# Designing a minibinder against a Coemansia RRM protein

The target was an RRM domain-containing protein from Coemansia, or possibly one domain of it.

Target sequence: MNAVRTQALRSAHHSKTITVKHNIDGVTNMSESLALLGHLKKFGTLVSFRFMRDPLTQERTGLAFASYMHFDDVNKAVSSRRQIVSGLQAPFNSIEVANFIESPNSNA

Starting minibinder: MLKIRPVRNPKEGEIELRISDGKKEFTLPAFEYYKDGKRRYVINLIPKDPKDEIPITDEIIKIITKAAKILEKRLQ

Computed backbone of the complex, before any changes:
């Protein structure tokens, strides 16, 4: 029971998380971070958002993770893979979103 | 009046922004990085307890937006 329950909880947690691939030249400061966050809040109730840091170099990776409260929020968010974020400046204003579990391999 | 105090977080090697309105205090982790030789910050919103599913509300965003404007002025 404990091992199966733990695995199910981890899967449920990850299934409420999306990856957000973005251009680091488009999200360079706190104001642009808030624009991205405001865009993601349109799909549902966010409970966390964080930028990924390269574990070796400690630099920006162009990936972020957002977690929603509800699975339906995630389904709305990933229904369009490529999205344009208002409040960011072209040509750095597009993002790609995917379920965390089914995230594509980075940069094929 | 908002008071903003950057504090180094030794575990993450990052700056935590402590934001106070005189009654409540909020902590906002700031991801510090460099671009073109200039120090820049982007915002994380992570609950202190990862088990807490507290929504990021429009009210919280308004507070953080005000704090970000103040801090970005100081960094110029």
């Amino acid at each position: 029971m404990n091992a199966v329950r733990t695995q199910a909880l981890r899967s449920a947690h990850h299934s409420k998380t999306i990856t957000v691939k973005h251009n680091i030249d488009g999200v360079t400061n706190m104001s642009e971070s808030l624009a991205l966050l405001g865009h993601l809040k349109k799909f549902g109730t966010l409970v966390s958002f964080r930028f990924m840091r390269d574990p070796l170099t400690q630099e920006r990776t162009g990936l972020a993770f957002a977690s929603y409260m509800h699975f339906d929020d995630v389904n709305k968010a990933v229904s369009s893979r490529r999205q344009i974020v208002s409040g960011l400046q072209a040509p750095f204003n597009s993002i790609e979103v995917a379920n965390f579990i089914e995230s594509p391999n980075s940069n094929a | 009046m908002l008071k903003i105090r950057p504090v180094r977080n030794p575990k993450e090697g990052e700056i935590e922004l402590r934001i106070s309105d005189g009654k409540k205090e909020f902590t906002l982790p700031a991801f510090e990085y460099y671009k073109d030789g200039k120090r820049r910050y982007v915002i994380n919103l992570i609950p202190k307890d990862p088990k807490d599913e507290i929504p990021i509300t429009d009210e919280i965003i308004k507070i953080i937006t005000k704090a970000a404007k103040i801090l970005e002025k100081r960094l110029q």

All structures and outcomes here were computed, and none was measured in an experiment.

## The binder's strands and helix, facing target M30 and R53

For the first mutant, E32H, the model predicted impaired binding relative to the starting design. Both side chains, on the binder's third strand, only grazed target R53. Binder I61 lost touch with target L34, and binder E72 lost a hydrogen bond to target S31, but the local contacts offered no clear explanation.

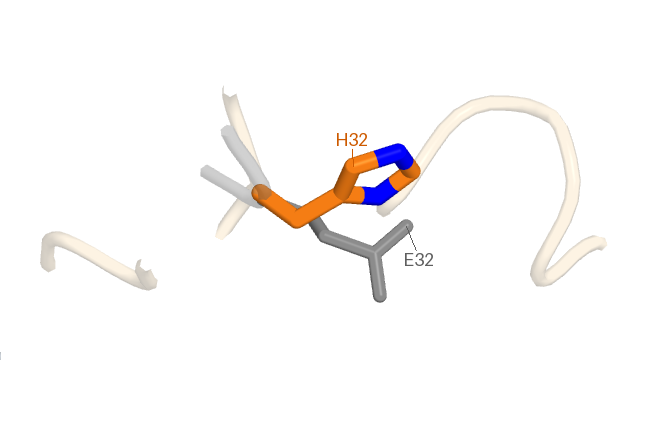
E32H, with no target residue near enough to draw; in the close-ups, old side chains are gray, new ones orange and target residues blue. In every panel, a dashed line is a polar contact in that particular model; the discussion ignores those that don't recur across predictions.

Computed against the running best, A68Y was negative for binding. Alanine and tyrosine both rested against target M30 from the binder's helix. The bulkier ring may have pushed the partners apart, since binder I64 left target L34 and binder I43 lost its backbone hydrogen bond to target S33.

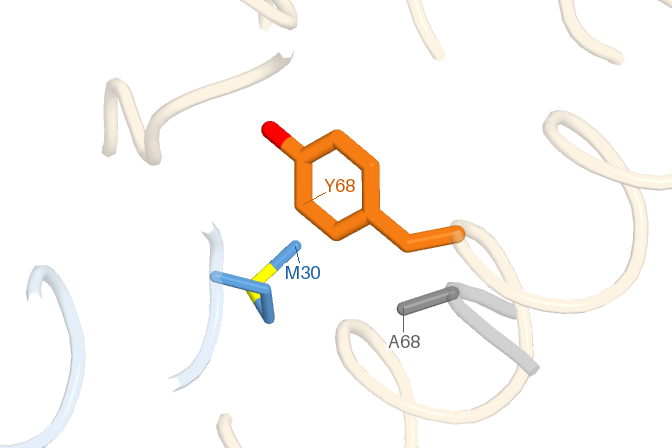
A68Y beside target M30, with the old binder laid onto the new pose.

The modeled complex suggested that V42E loosened binding. On the fourth strand, valine had nestled among target T28, N29, F51 and R60. Glutamate kept only F51 and formed a salt bridge with target R53, while binder F31 and Y33 also lost contacts. The new charge pair apparently could not repay the lost packing.

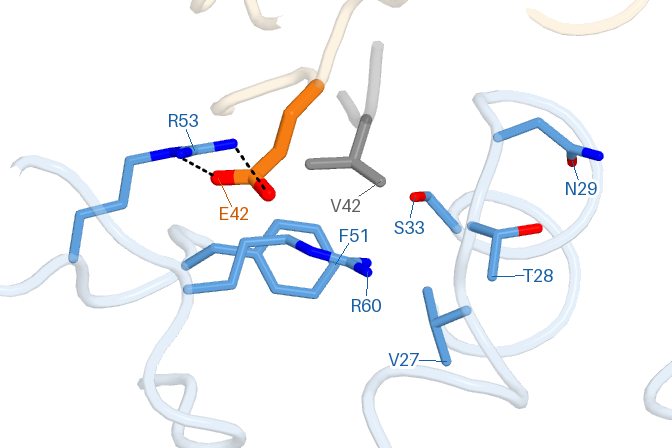
V42E with target T28, N29, F51, R53 and R60.

Predicted binding was impaired by E72A. From the binder's helix, glutamate had hydrogen-bonded to the backbone of target M30 and S31 and to the S31 side chain, an arrangement typical of a carboxylate capping the start of a helix. Alanine, short and nonpolar, made no lasting contact.

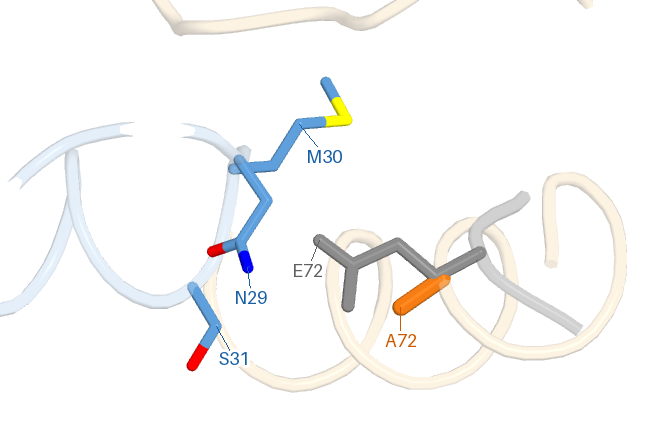
E72A near target N29, M30 and S31.

I43Y computed as a loss against the running best. The fourth-strand isoleucine had touched target M30, S33 and L34, with a backbone hydrogen bond to S33. Tyrosine reached only M30, and binder Y41 lost its backbone bond to that residue. A ring tipped with a polar hydroxyl may have suited this greasy patch poorly.

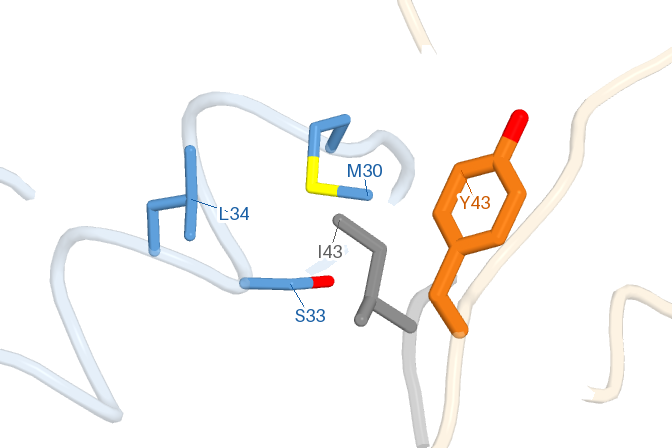
I43Y with target M30, S33 and L34.

Modeling suggested that E72L greatly loosened binding. No reliable placement of the binder emerged, so its new contacts could not be read. Leucine, like alanine, cannot make glutamate's hydrogen bonds to target M30 and S31, which probably contributed to both results.

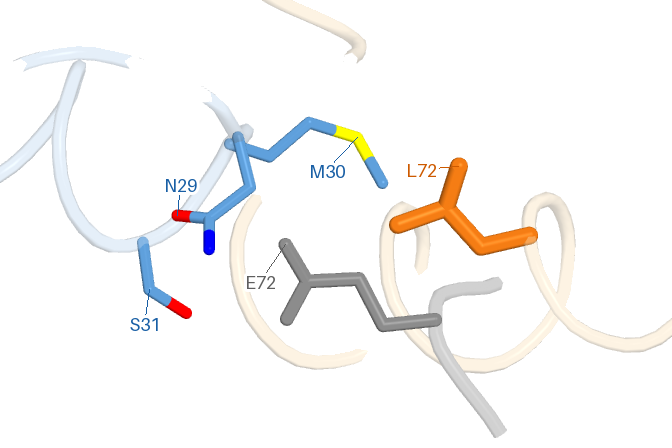
E72L laid onto the earlier design's pose, near target N29, M30 and S31.

The prediction for N44S was weaker binding. Serine preserved the fourth-strand asparagine's contact with target R50 and its hydrogen bond to the backbone of target F51. Binder F31 and I61 each lost a contact elsewhere, but nothing at the replaced position explained the decline.

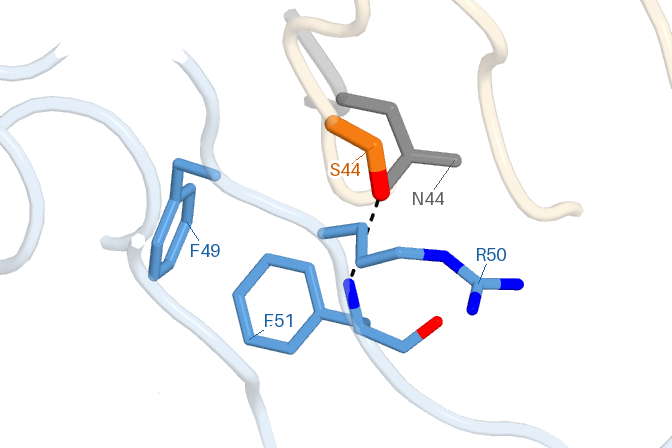
N44S beside target F49, R50 and F51.

Against the running best, I43W was computed to be strongly negative for binding. Like tyrosine, tryptophan touched only target M30 and gave up isoleucine's contacts with target S33 and L34. Its double ring was probably too large to settle there.

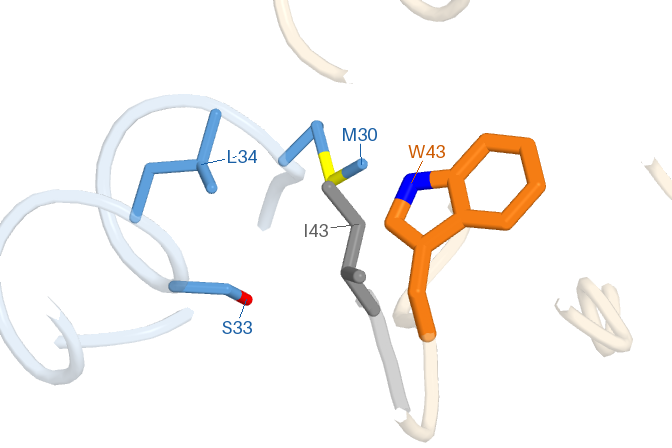
I43W with target M30, S33 and L34.

In the modeled complex, F31R loosened binding. The third-strand phenylalanine had lain against target F51, R53 and R60. Arginine retained only R53, placing one positive charge beside another. Lost aromatic packing and repulsion were both plausible causes.

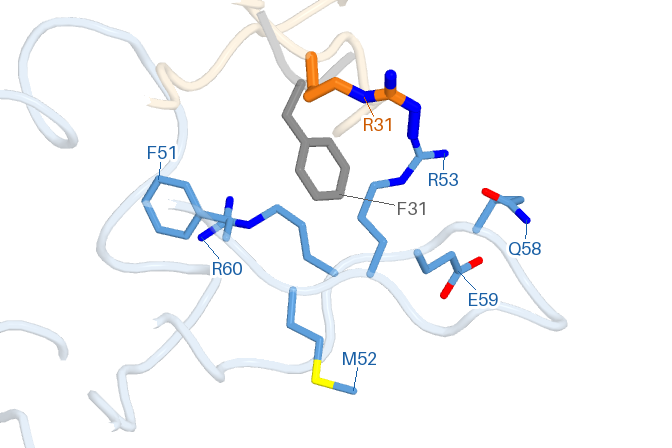
F31R among target F51, M52, R53 and R60.

## Around the target's helix, from M30 to K41

The model predicted greatly improved binding for T57S, which became the running best. In the loop before the binder's helix, threonine had only brushed target K41, and serine had no persistent target contact. Elsewhere, binder I4 and L17 gained contact with target M30, and binder F31 with target M52.

Removing a methyl group may have let the binder settle differently, though the contacts did not fully explain the gain. Some were lost, including the very ones that had disappeared with N44S, so a missing contact alone was a poor guide to the outcome.

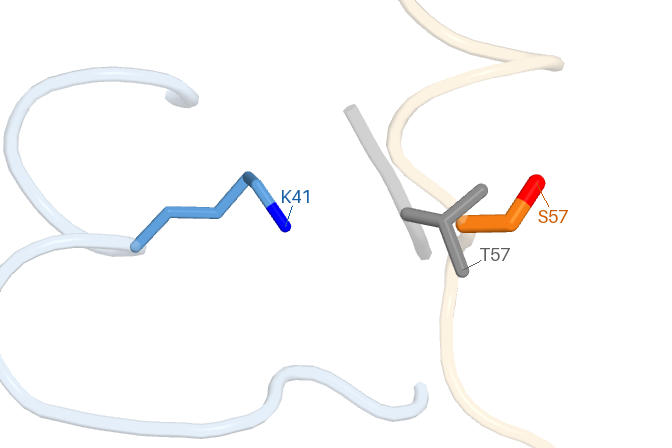
T57S near target K41.

Computed against this new running best, Y41S was a large setback for binding. Serine kept the fourth strand's backbone hydrogen bond to target M30 and even touched that residue. However, the contacts just gained by binder I4, L17 and F31 vanished. The tyrosine ring may have supported the binder's shape more than it gripped the target.

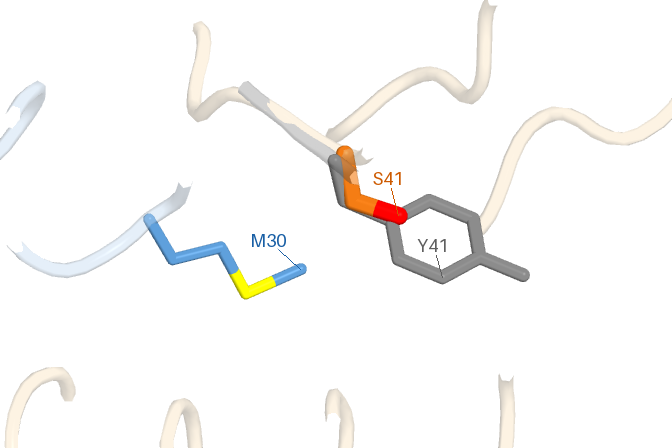
Y41S beside target M30.

The modeled complex suggested that I61S loosened binding considerably. Isoleucine on the binder's helix had leaned against target L37, whereas serine merely skimmed target K41. Despite some gains elsewhere, a small polar side chain seemed a poor substitute for a hydrophobic partner to leucine.

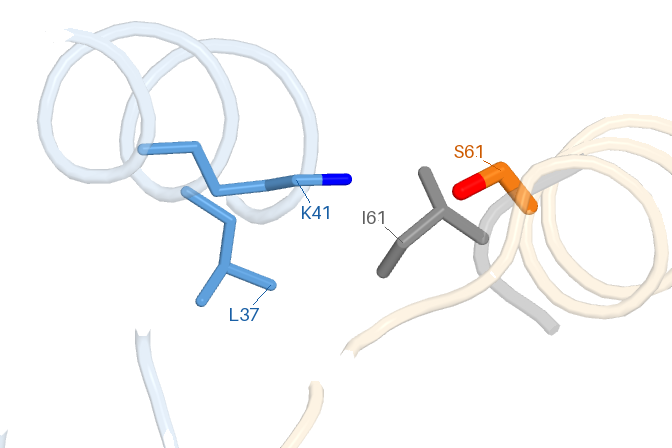
I61S with target L37 and K41.

For I43F, the prediction was improved binding, and this mutant became the running best, now carrying T57S/I43F. Isoleucine had been touching target M30 and L34. Phenylalanine kept both and extended to target S33, L37 and F49.

A flat, nonpolar ring apparently filled the space between the target's helix and sheet, without tyrosine's hydroxyl or tryptophan's bulk. Those two had been tried before T57S, however, so the comparison was imperfect.

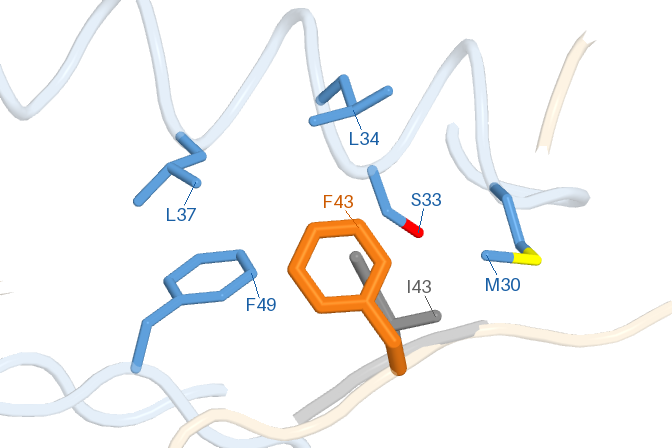
I43F among target M30, S33, L34, L37 and F49.

## The target's D25 to N29 loop and the neighboring hydrophobic patch

R40E computed as far worse for binding than the running best. The fourth-strand arginine had been at the fringe of target T28 and N29. Glutamate made closer contact with N29, but binder Y33 lost its hydrogen bond to target R60, and binder F43 withdrew from target F49. The charge reversal may have unsettled these neighbors, although the cause was unclear.

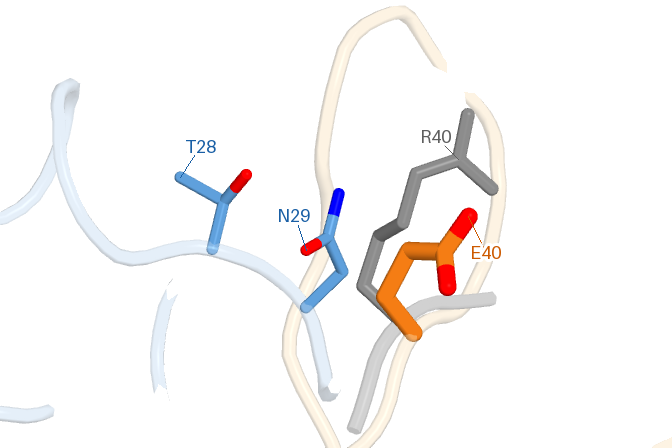
R40E near target T28 and N29.

Modeling indicated that F43W loosened binding sharply. Of the broad patch that phenylalanine had covered, tryptophan reached only target M30, and binder Y41 lost its backbone bond to that residue. Tryptophan had now fared badly both with and without T57S, supporting the idea of a size limit.

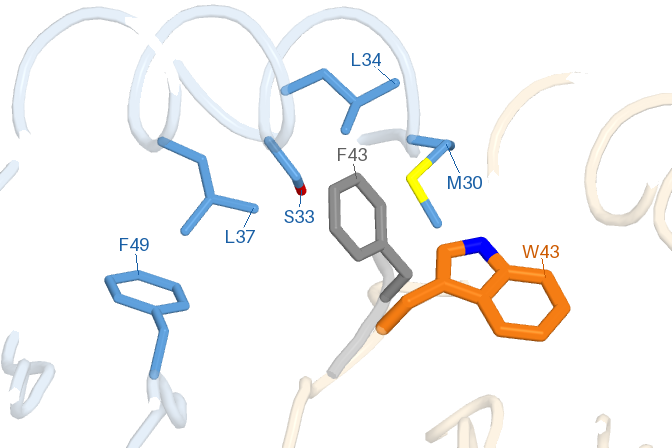
F43W with target M30, S33, L34, L37 and F49.

Predicted binding was essentially unaltered by K35R, so lysine stayed. Both third-strand side chains formed a salt bridge with target D25 and touched target T28. Arginine added some packing against D25, but either long, positive side chain seemed adequate.

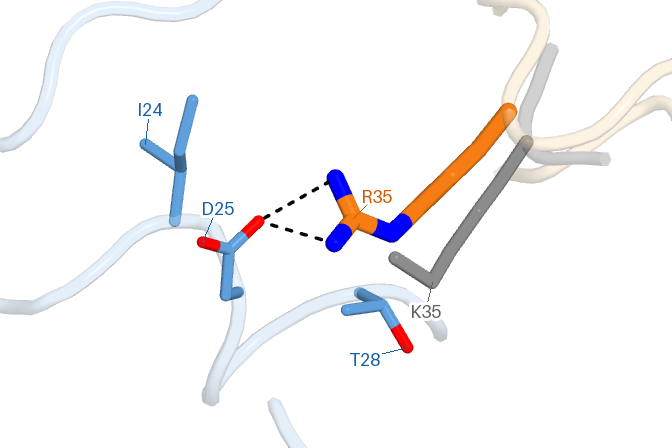
K35R beside target I24, D25 and T28.

Compared with the running best, F43L was computed to be much poorer for binding. Leucine held on to target M30 and L34 but fell short of target S33, L37 and F49. Hydrophobicity alone appeared insufficient without the ring's reach.

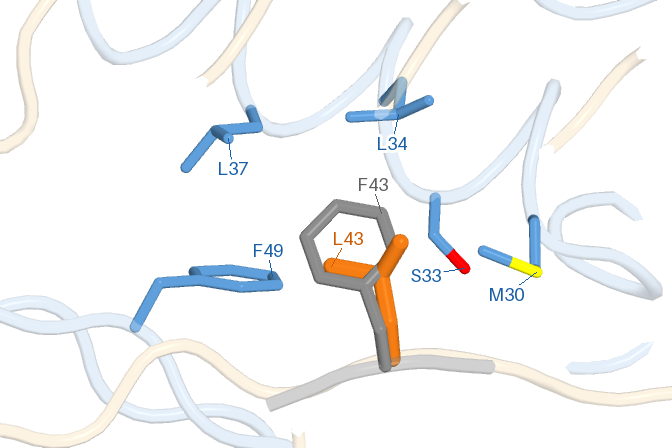
F43L with target M30, S33, L34, L37 and F49.

The modeled complex suggested that Y33F left binding about the same, and tyrosine was retained. Removing the hydroxyl from this third-strand residue erased hydrogen bonds to target R60 and the backbone of target T28, yet the ring still lay against both. Packing was probably the more important contribution.

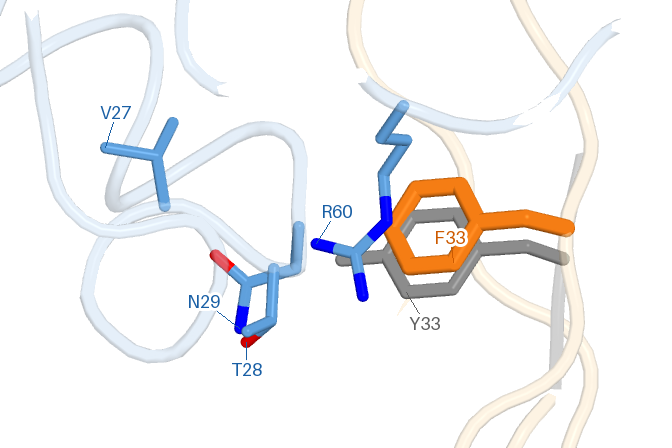
Y33F with target V27, T28, N29 and R60.

## The whole interface

The best design overall was T57S/I43F. It was predicted to bind far better than the starting design, with a confidently modeled interface.

Final minibinder: MLKIRPVRNPKEGEIELRISDGKKEFTLPAFEYYKDGKRRYVFNLIPKDPKDEIPISDEIIKIITKAAKILEKRLQ

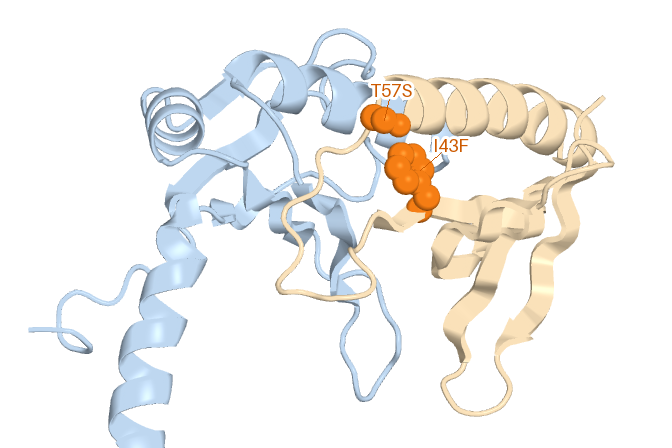
The final complex, with the target pale blue, the binder pale orange and the side chains that differ from the start as orange spheres.

## What this target wants from a binder

The predictions favored well-fitted hydrophobic side chains against target M30, L34, L37 and F49. At binder position 43, that meant phenylalanine over isoleucine or leucine, while tyrosine and tryptophan were replacements to avoid. On the binder's helix, the model preferred isoleucine to serine at 61 and alanine to bulky tyrosine at 68.

Around target F51 and R53, it favored binder F31 and V42 over charged replacements, even one that made a salt bridge. Either aromatic ring served at binder position 33. The fourth strand lay along the target through backbone hydrogen bonds from binder Y41 to target M30 and from binder L45 to target F49.

Among polar contacts, the predictions most clearly favored binder E72 at the start of the target's helix, where both nonpolar replacements did worse. Lysine or arginine at binder position 35 suited target D25. Salt bridges from binder E53 to target K16 and from binder D58 to target K41 were present but untested.

Finally, the model favored serine at binder position 57 and keeping binder E32, R40, Y41 and N44, although direct contacts explained little of these preferences. Side chains that hardly touch this target still deserve care, because replacing them can shift the predicted fit of the whole binder.